Our target is a PqqD family protein, or possibly one domain of it, from an unclassified member of Candidatus Omnitrophota.

Here is its sequence: MDNLSKVYKKSESIIEREIEGEMILIPMLSDTVDLEKGLFLTLNETAKEIWRRIDGKRKVLDIVEDLESIYEADKDDLMLDVVGLFEELIEREMVLEVGIERIETIYDGK

We start from this nanobody, numbered sequentially rather than by an antibody scheme: QVQLVESGGGLVQPGRSLRLSCAASGYTFSRLTMAWYRQAPGKQRELVASIRGNGRTNYADSVKGRFTISRDNGKNTVYLQMNSLKPEDTAVYYCNVNLLNYWGQGTQVTVSS

The site on the target combines a strand around Thr42 with a helical face rich in acidic residues, including Asp77, Asp81, Glu87 and Glu88. The nanobody's third binding loop, CDR3, runs along the strand, while CDR1 and CDR2 meet the helical face. Every structure and outcome here is computed, with nothing measured in a lab. Each variant edits the best nanobody so far, which we call the baseline.

We begin with asparagine 101 to methionine, and the direction of predicted binding is downward. In CDR3, the binder's Asn101 hydrogen-bonds to the target's Glu22. Methionine keeps the backbone pairing with target Thr42 and adds contact with Asn44, but gives up that bond to Glu22, which may explain the decline. CDR1 also loses backbone hydrogen bonds to target Glu88 and Arg92.

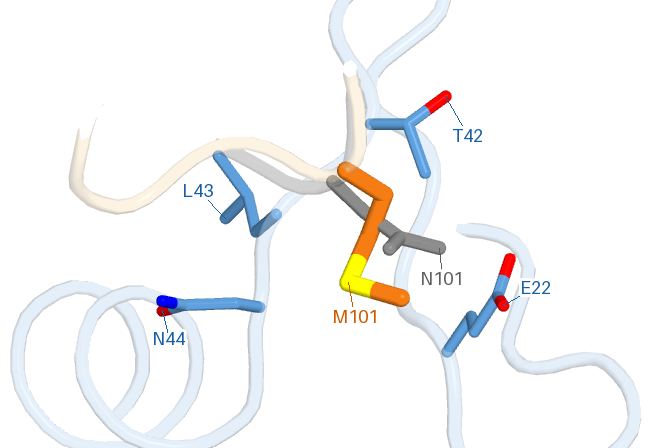
Asparagine 101 to methionine, with the old side chain gray, the new one orange, and target Glu22, Thr42 and Asn44 blue. Each close-up shows one of several predicted models, with close polar atoms joined by dashes; only those that persist from model to model count as bonds in the text.

With asparagine 98 to tryptophan and tyrosine 102 to histidine in place, the target is predicted to be engaged better than by the baseline. Both positions lie in CDR3. Asn98 hydrogen-bonds to target Asp81, whereas tryptophan lies against Asp81 and Thr46 and bonds through its backbone to Asn44. Histidine loses the tyrosine's hold on target Thr42. The broad indole ring may supply the gain, but neither edit is tested alone. We carry both forward.

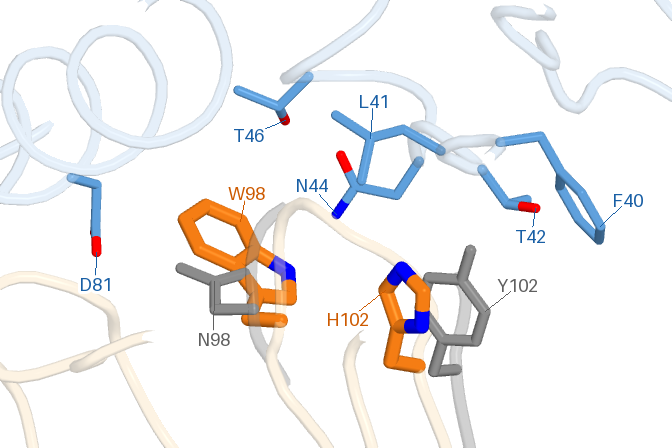
Asparagine 98 to tryptophan and tyrosine 102 to histidine, with target Thr42, Asn44, Thr46 and Asp81.

In the arginine 31 to isoleucine variant, the modelled interaction is roughly preserved. This CDR1 position trades a salt bridge with target Glu87 for contact with Gly84, so the charge pair appears replaceable. The baseline keeps its arginine.

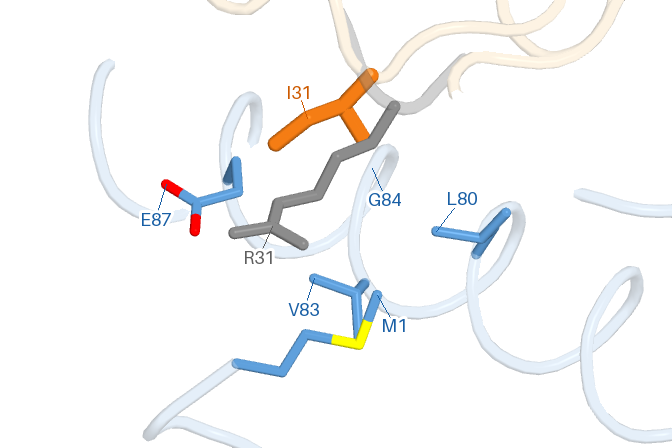
Arginine 31 to isoleucine, near target Gly84 and Glu87.

Combining arginine 31 to leucine with leucine 99 to phenylalanine gives predicted binding that underperforms the baseline. Leu31 touches target Glu87 but cannot form the salt bridge. In CDR3, Leu99 sits against target Thr46, Ala47 and Asp81, and phenylalanine also reaches Ile50 and Leu85. However, the binder's neighbouring Trp98 loses its contacts with target Asn44 and Thr46. The larger ring may unsettle the loop, though we cannot separate the edits.

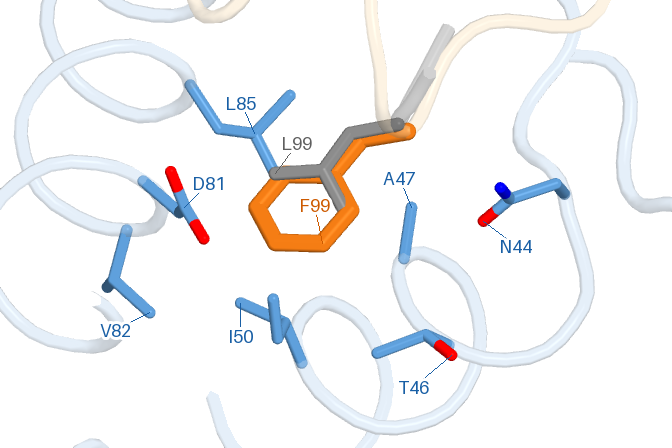
Leucine 99 to phenylalanine, among target Thr46, Ala47, Ile50 and Leu85.

After arginine 56 to alanine and asparagine 101 to phenylalanine, the expected affinity is far lower. In CDR2, Arg56 forms salt bridges with target Asp74 and Asp77, while alanine makes no lasting contact. Phe101 spreads along the target's strand but cannot hydrogen-bond to its Glu22. Each edit removes a polar partner for an acidic surface, and either could be costly.

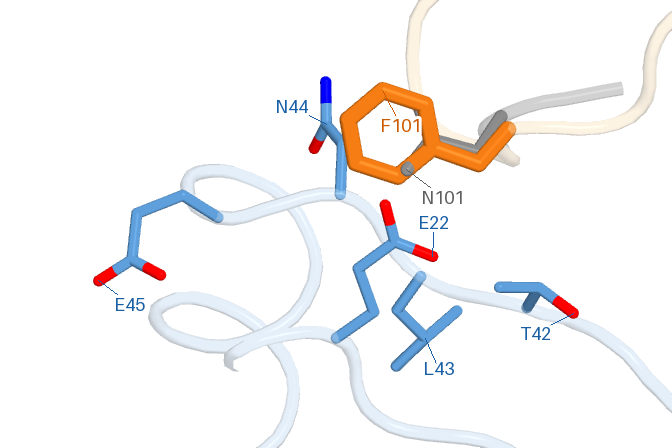
Asparagine 101 to phenylalanine, beside target Glu22, Thr42, Leu43 and Asn44.

For threonine 33 to serine, predicted binding stays about level. Both side chains offer a hydroxyl from CDR1 to target Asp81, and serine adds a backbone bond there. Some CDR3 contacts shift, but threonine's methyl group seems dispensable. We stay with threonine.

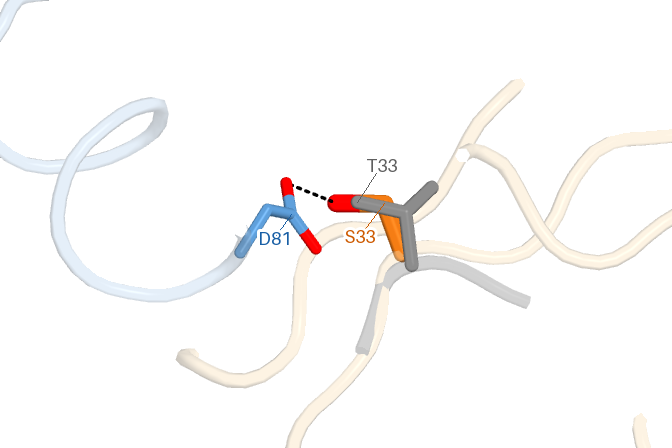
Threonine 33 to serine, facing target Asp81.

With leucine 100 to valine in place, the target is predicted to be engaged about as well as by the baseline. This CDR3 leucine only grazes the target's strand and Leu85, and valine rests against target Leu41. A shorter hydrophobic side chain apparently suffices, and the baseline stands.

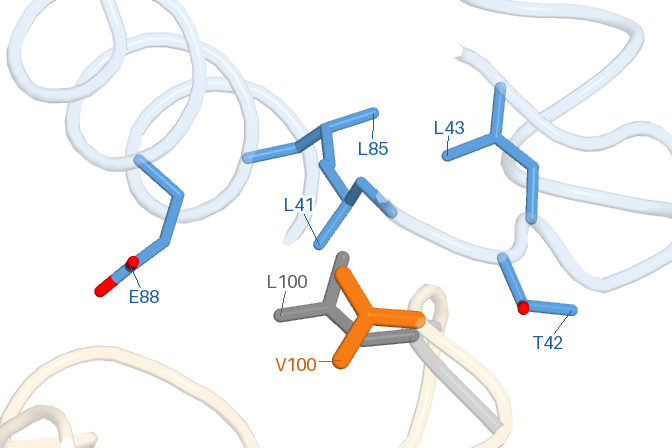
Leucine 100 to valine, near target Leu41, Leu43 and Leu85.

In the variant with leucine 99 to threonine and asparagine 101 to threonine, the computed interaction is greatly weakened. The nanobody cannot be placed reliably, so we have no new contacts to read. Threonine is shorter and more polar than leucine and may fit poorly against target Thr46 and Ala47, although the edit at 101 could also contribute.

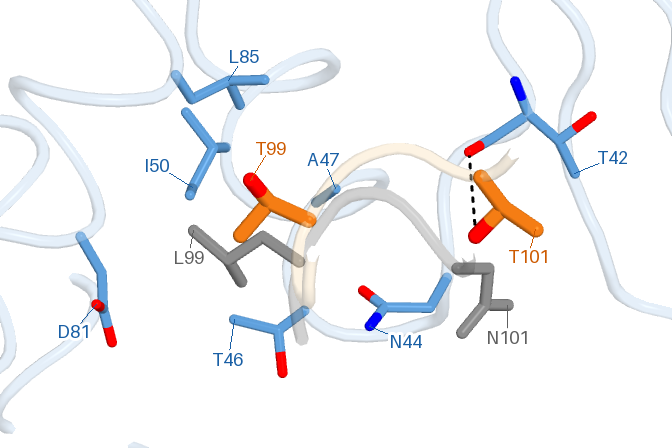
Leucine 99 to threonine and asparagine 101 to threonine, with target Thr42, Asn44, Thr46 and Ala47.

The leucine 99 to tyrosine variant falls short of the baseline in predicted binding. Its backbone still pairs with target Asn44, but the side chain leaves Thr46, Ala47 and Asp81 for Leu85 and Glu88. Because this edit comes alone, it suggests more directly that the space leucine occupies is ill suited to a long, polar-tipped ring.

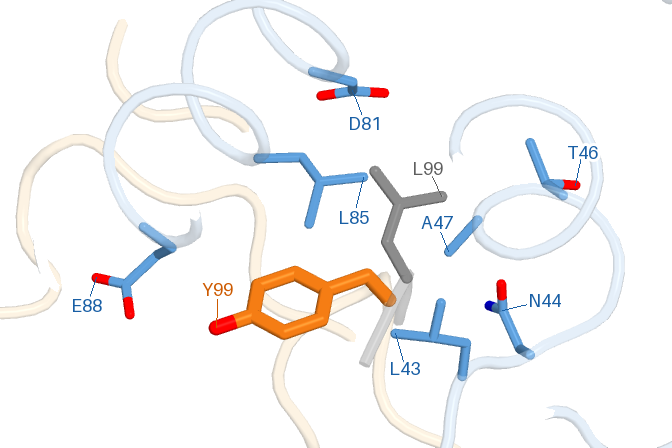
Leucine 99 to tyrosine, with target Thr46, Ala47, Leu85 and Glu88.

After phenylalanine 29 to valine and leucine 99 to histidine, the modelled affinity is much lower, and no dependable arrangement of the complex emerges. Histidine puts a polar ring where leucine meets target Thr46 and Ala47. The binder's Phe29 has no regular contact with the target, but it may support CDR1 from within, so either edit could be responsible.

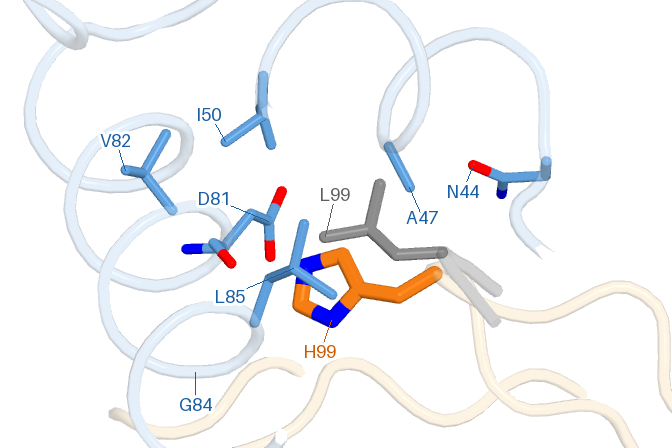
Leucine 99 to histidine, among target Asn44, Ala47, Ile50 and Asp81.

For leucine 100 to methionine, predicted binding moves downward. Where leucine only brushes the surface, methionine lies against target Leu41, Leu85 and Glu88. These contacts do not explain the decline, and leucine stays.

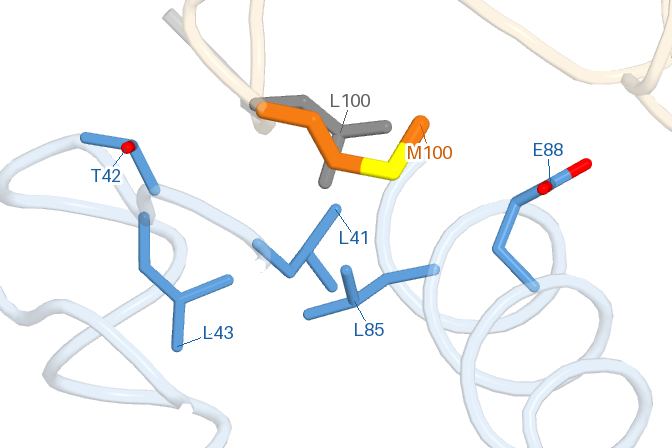
Leucine 100 to methionine, near target Leu41, Leu85 and Glu88.

With asparagine 101 to serine in place, the target is predicted to be engaged better than by the baseline. Serine keeps the hydrogen bond to target Glu22 and the contact with Asn44, while also settling against Thr42. Next door, the binder's His102 now touches target Thr42 and bonds to its backbone. A smaller polar residue perhaps lets the loop sit closer to the strand. Ser101 joins the baseline.

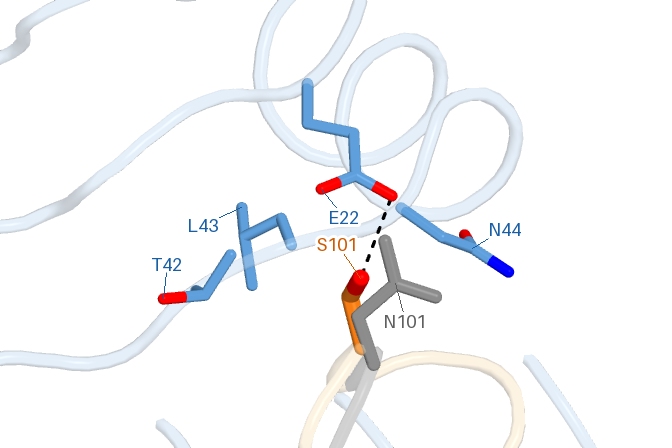
Asparagine 101 to serine, beside target Glu22, Thr42 and Asn44.

In the variant with arginine 52 to asparagine and leucine 100 to proline, the computed interaction is sharply weakened, leaving no trustworthy placement. The edit at 52, in CDR2, removes the charge that pairs with target Asp77 and Asp81. Proline restricts the backbone just beside where CDR3 pairs with target Asn44, a plausible cause, though it is not tested alone.

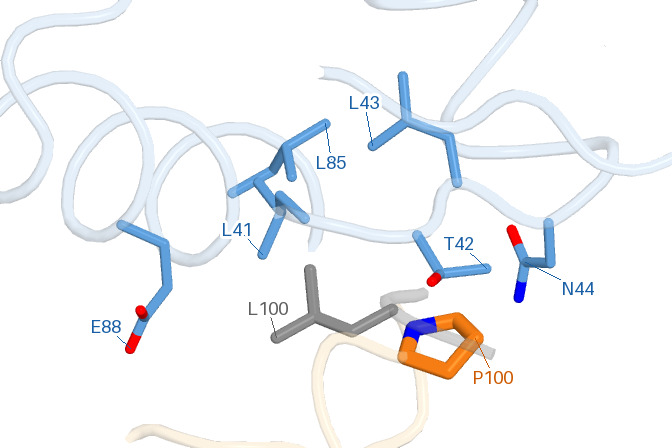
Leucine 100 to proline, with target Leu41, Thr42 and Asn44.

The variant with threonine 33 to histidine and leucine 99 to serine trails the baseline badly in predicted binding. Again its position is uncertain. We remove both a hydroxyl that bonds to target Asp81 and the leucine that covers target Thr46 and Ala47, and either loss may matter.

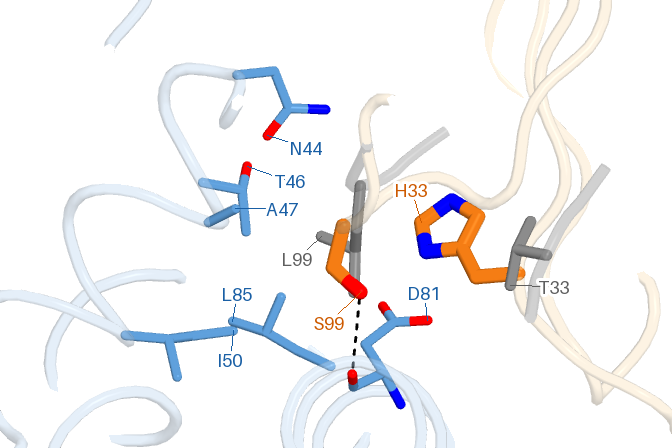
Leucine 99 to serine and threonine 33 to histidine, with target Thr46, Ala47 and Asp81.

After leucine 100 to valine and serine 101 to leucine, the expected affinity is far lower. Valine keeps the contact with target Leu41, but Leu101 forfeits the hydrogen bond to target Glu22, and CDR1 loses its bonds to target Glu88 and Arg92. Since valine alone is tolerated in an earlier baseline, suspicion falls on position 101.

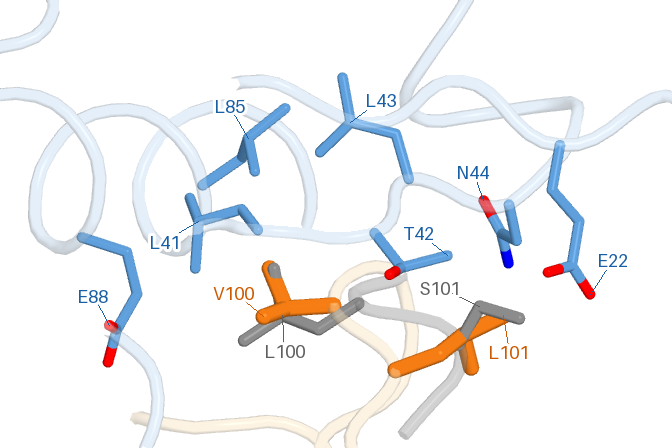
Serine 101 to leucine and leucine 100 to valine, with target Glu22, Leu41 and Thr42.

For arginine 52 to serine, the direction of predicted binding is upward. Salt bridges to target Asp77 and Asp81 give way to a hydrogen bond with Asp77. Meanwhile, the binder's Arg31 gains contact with target Val83 and Gly84, and its Leu32 with target Asp81. Removing bulk may let CDR1 settle against the helix. We carry Ser52 forward.

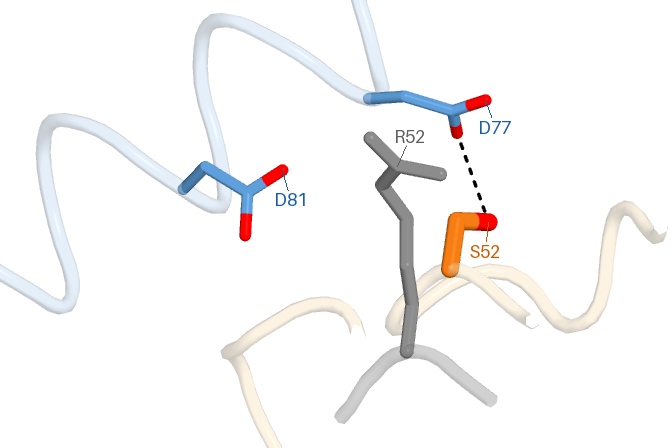
Arginine 52 to serine, facing target Asp77 and Asp81.

With arginine 56 to serine and histidine 102 to tyrosine in place, modelled engagement roughly matches the baseline. Ser56 replaces the salt bridges with a hydrogen bond to target Asp77. Tyr102 gives up histidine's contacts along the target's strand and bonds to the backbone of its Phe40. The edits could be neutral or could offset each other, and neither is kept.

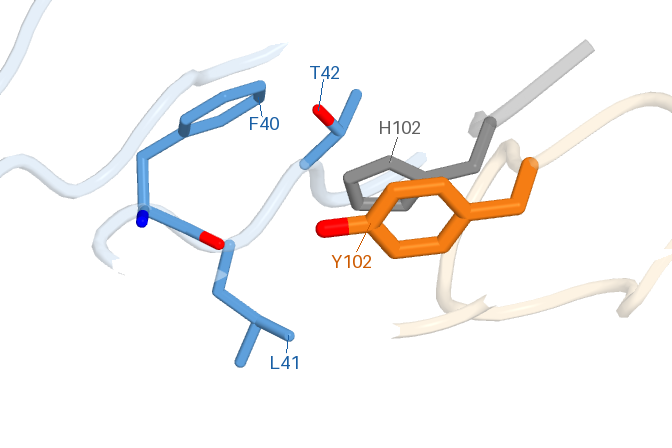
Histidine 102 to tyrosine, beside target Phe40, Leu41 and Thr42.

In the variant with leucine 32 to phenylalanine and asparagine 54 to tyrosine, the predicted interaction is strengthened. In CDR1, Leu32 touches target Asp81 and Gly84, whereas phenylalanine spans Gly84, Leu85 and Glu88. In CDR2, Tyr54 loses asparagine's bond to target Asp77 but adds contact with Asp76 while keeping Leu80. Broad rings may cover this helix better, especially where glycine leaves room, though we cannot divide the credit. Both edits stay.

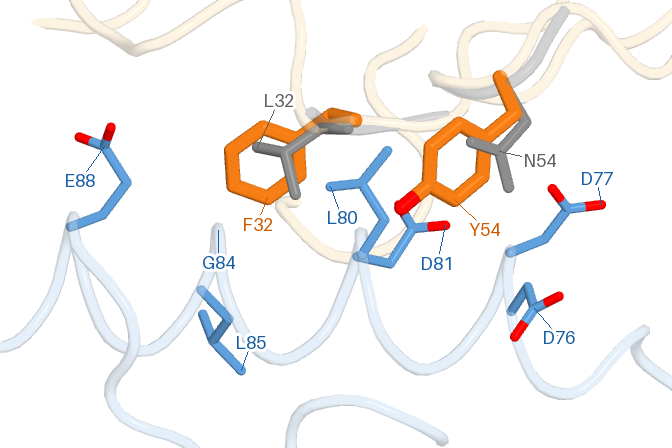
Leucine 32 to phenylalanine and asparagine 54 to tyrosine, with target Asp76, Leu80, Gly84 and Leu85.

That gives us the best design overall, carrying Phe32, Ser52, Tyr54, Trp98, Ser101 and His102. It is predicted to bind far better than the starting nanobody, with a confidently modelled interface.

Here is its sequence: QVQLVESGGGLVQPGRSLRLSCAASGYTFSRFTMAWYRQAPGKQRELVASISGYGRTNYADSVKGRFTISRDNGKNTVYLQMNSLKPEDTAVYYCNVWLLSHWGQGTQVTVSS

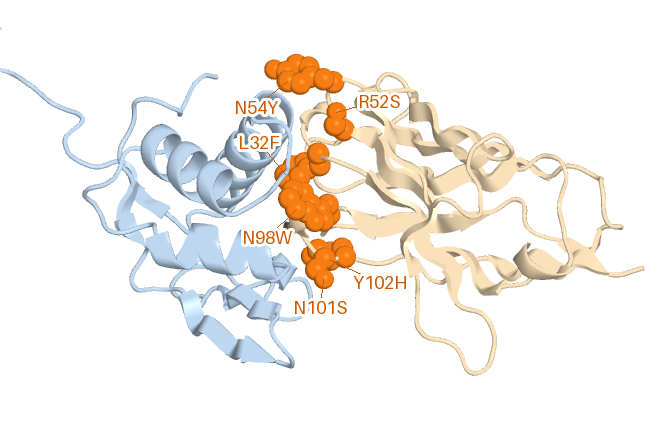
The whole final complex, with the target pale blue, the binder pale orange and the changed side chains as orange spheres.

So what does this target want? In CDR3, the predictions favor leucine at 99, pairing its backbone with target Asn44 and nestling among Thr46, Ala47, Ile50 and Leu85. They favor a small hydrogen-bonding residue at 101, preferably serine, facing target Glu22. Tryptophan at 98 and histidine at 102 are supported as a pair, while 100 accepts leucine or valine.

Along the helical face, the favored design offers hydroxyls from Thr28, Thr33 and Ser52 to the target's Glu88, Asp81 and Asp77 respectively, with aromatic rings at 32 and 54 together. Acidic as this face is, the predictions do not always prefer positive charge: serine beats arginine at 52, and the binder's Arg31 appears replaceable.

The predictions argue against aromatic or polar replacements at 99, hydrophobic side chains at 101, and methionine or probably proline at 100, although much of that evidence comes from paired edits. Touching more of the target does not by itself improve predicted binding.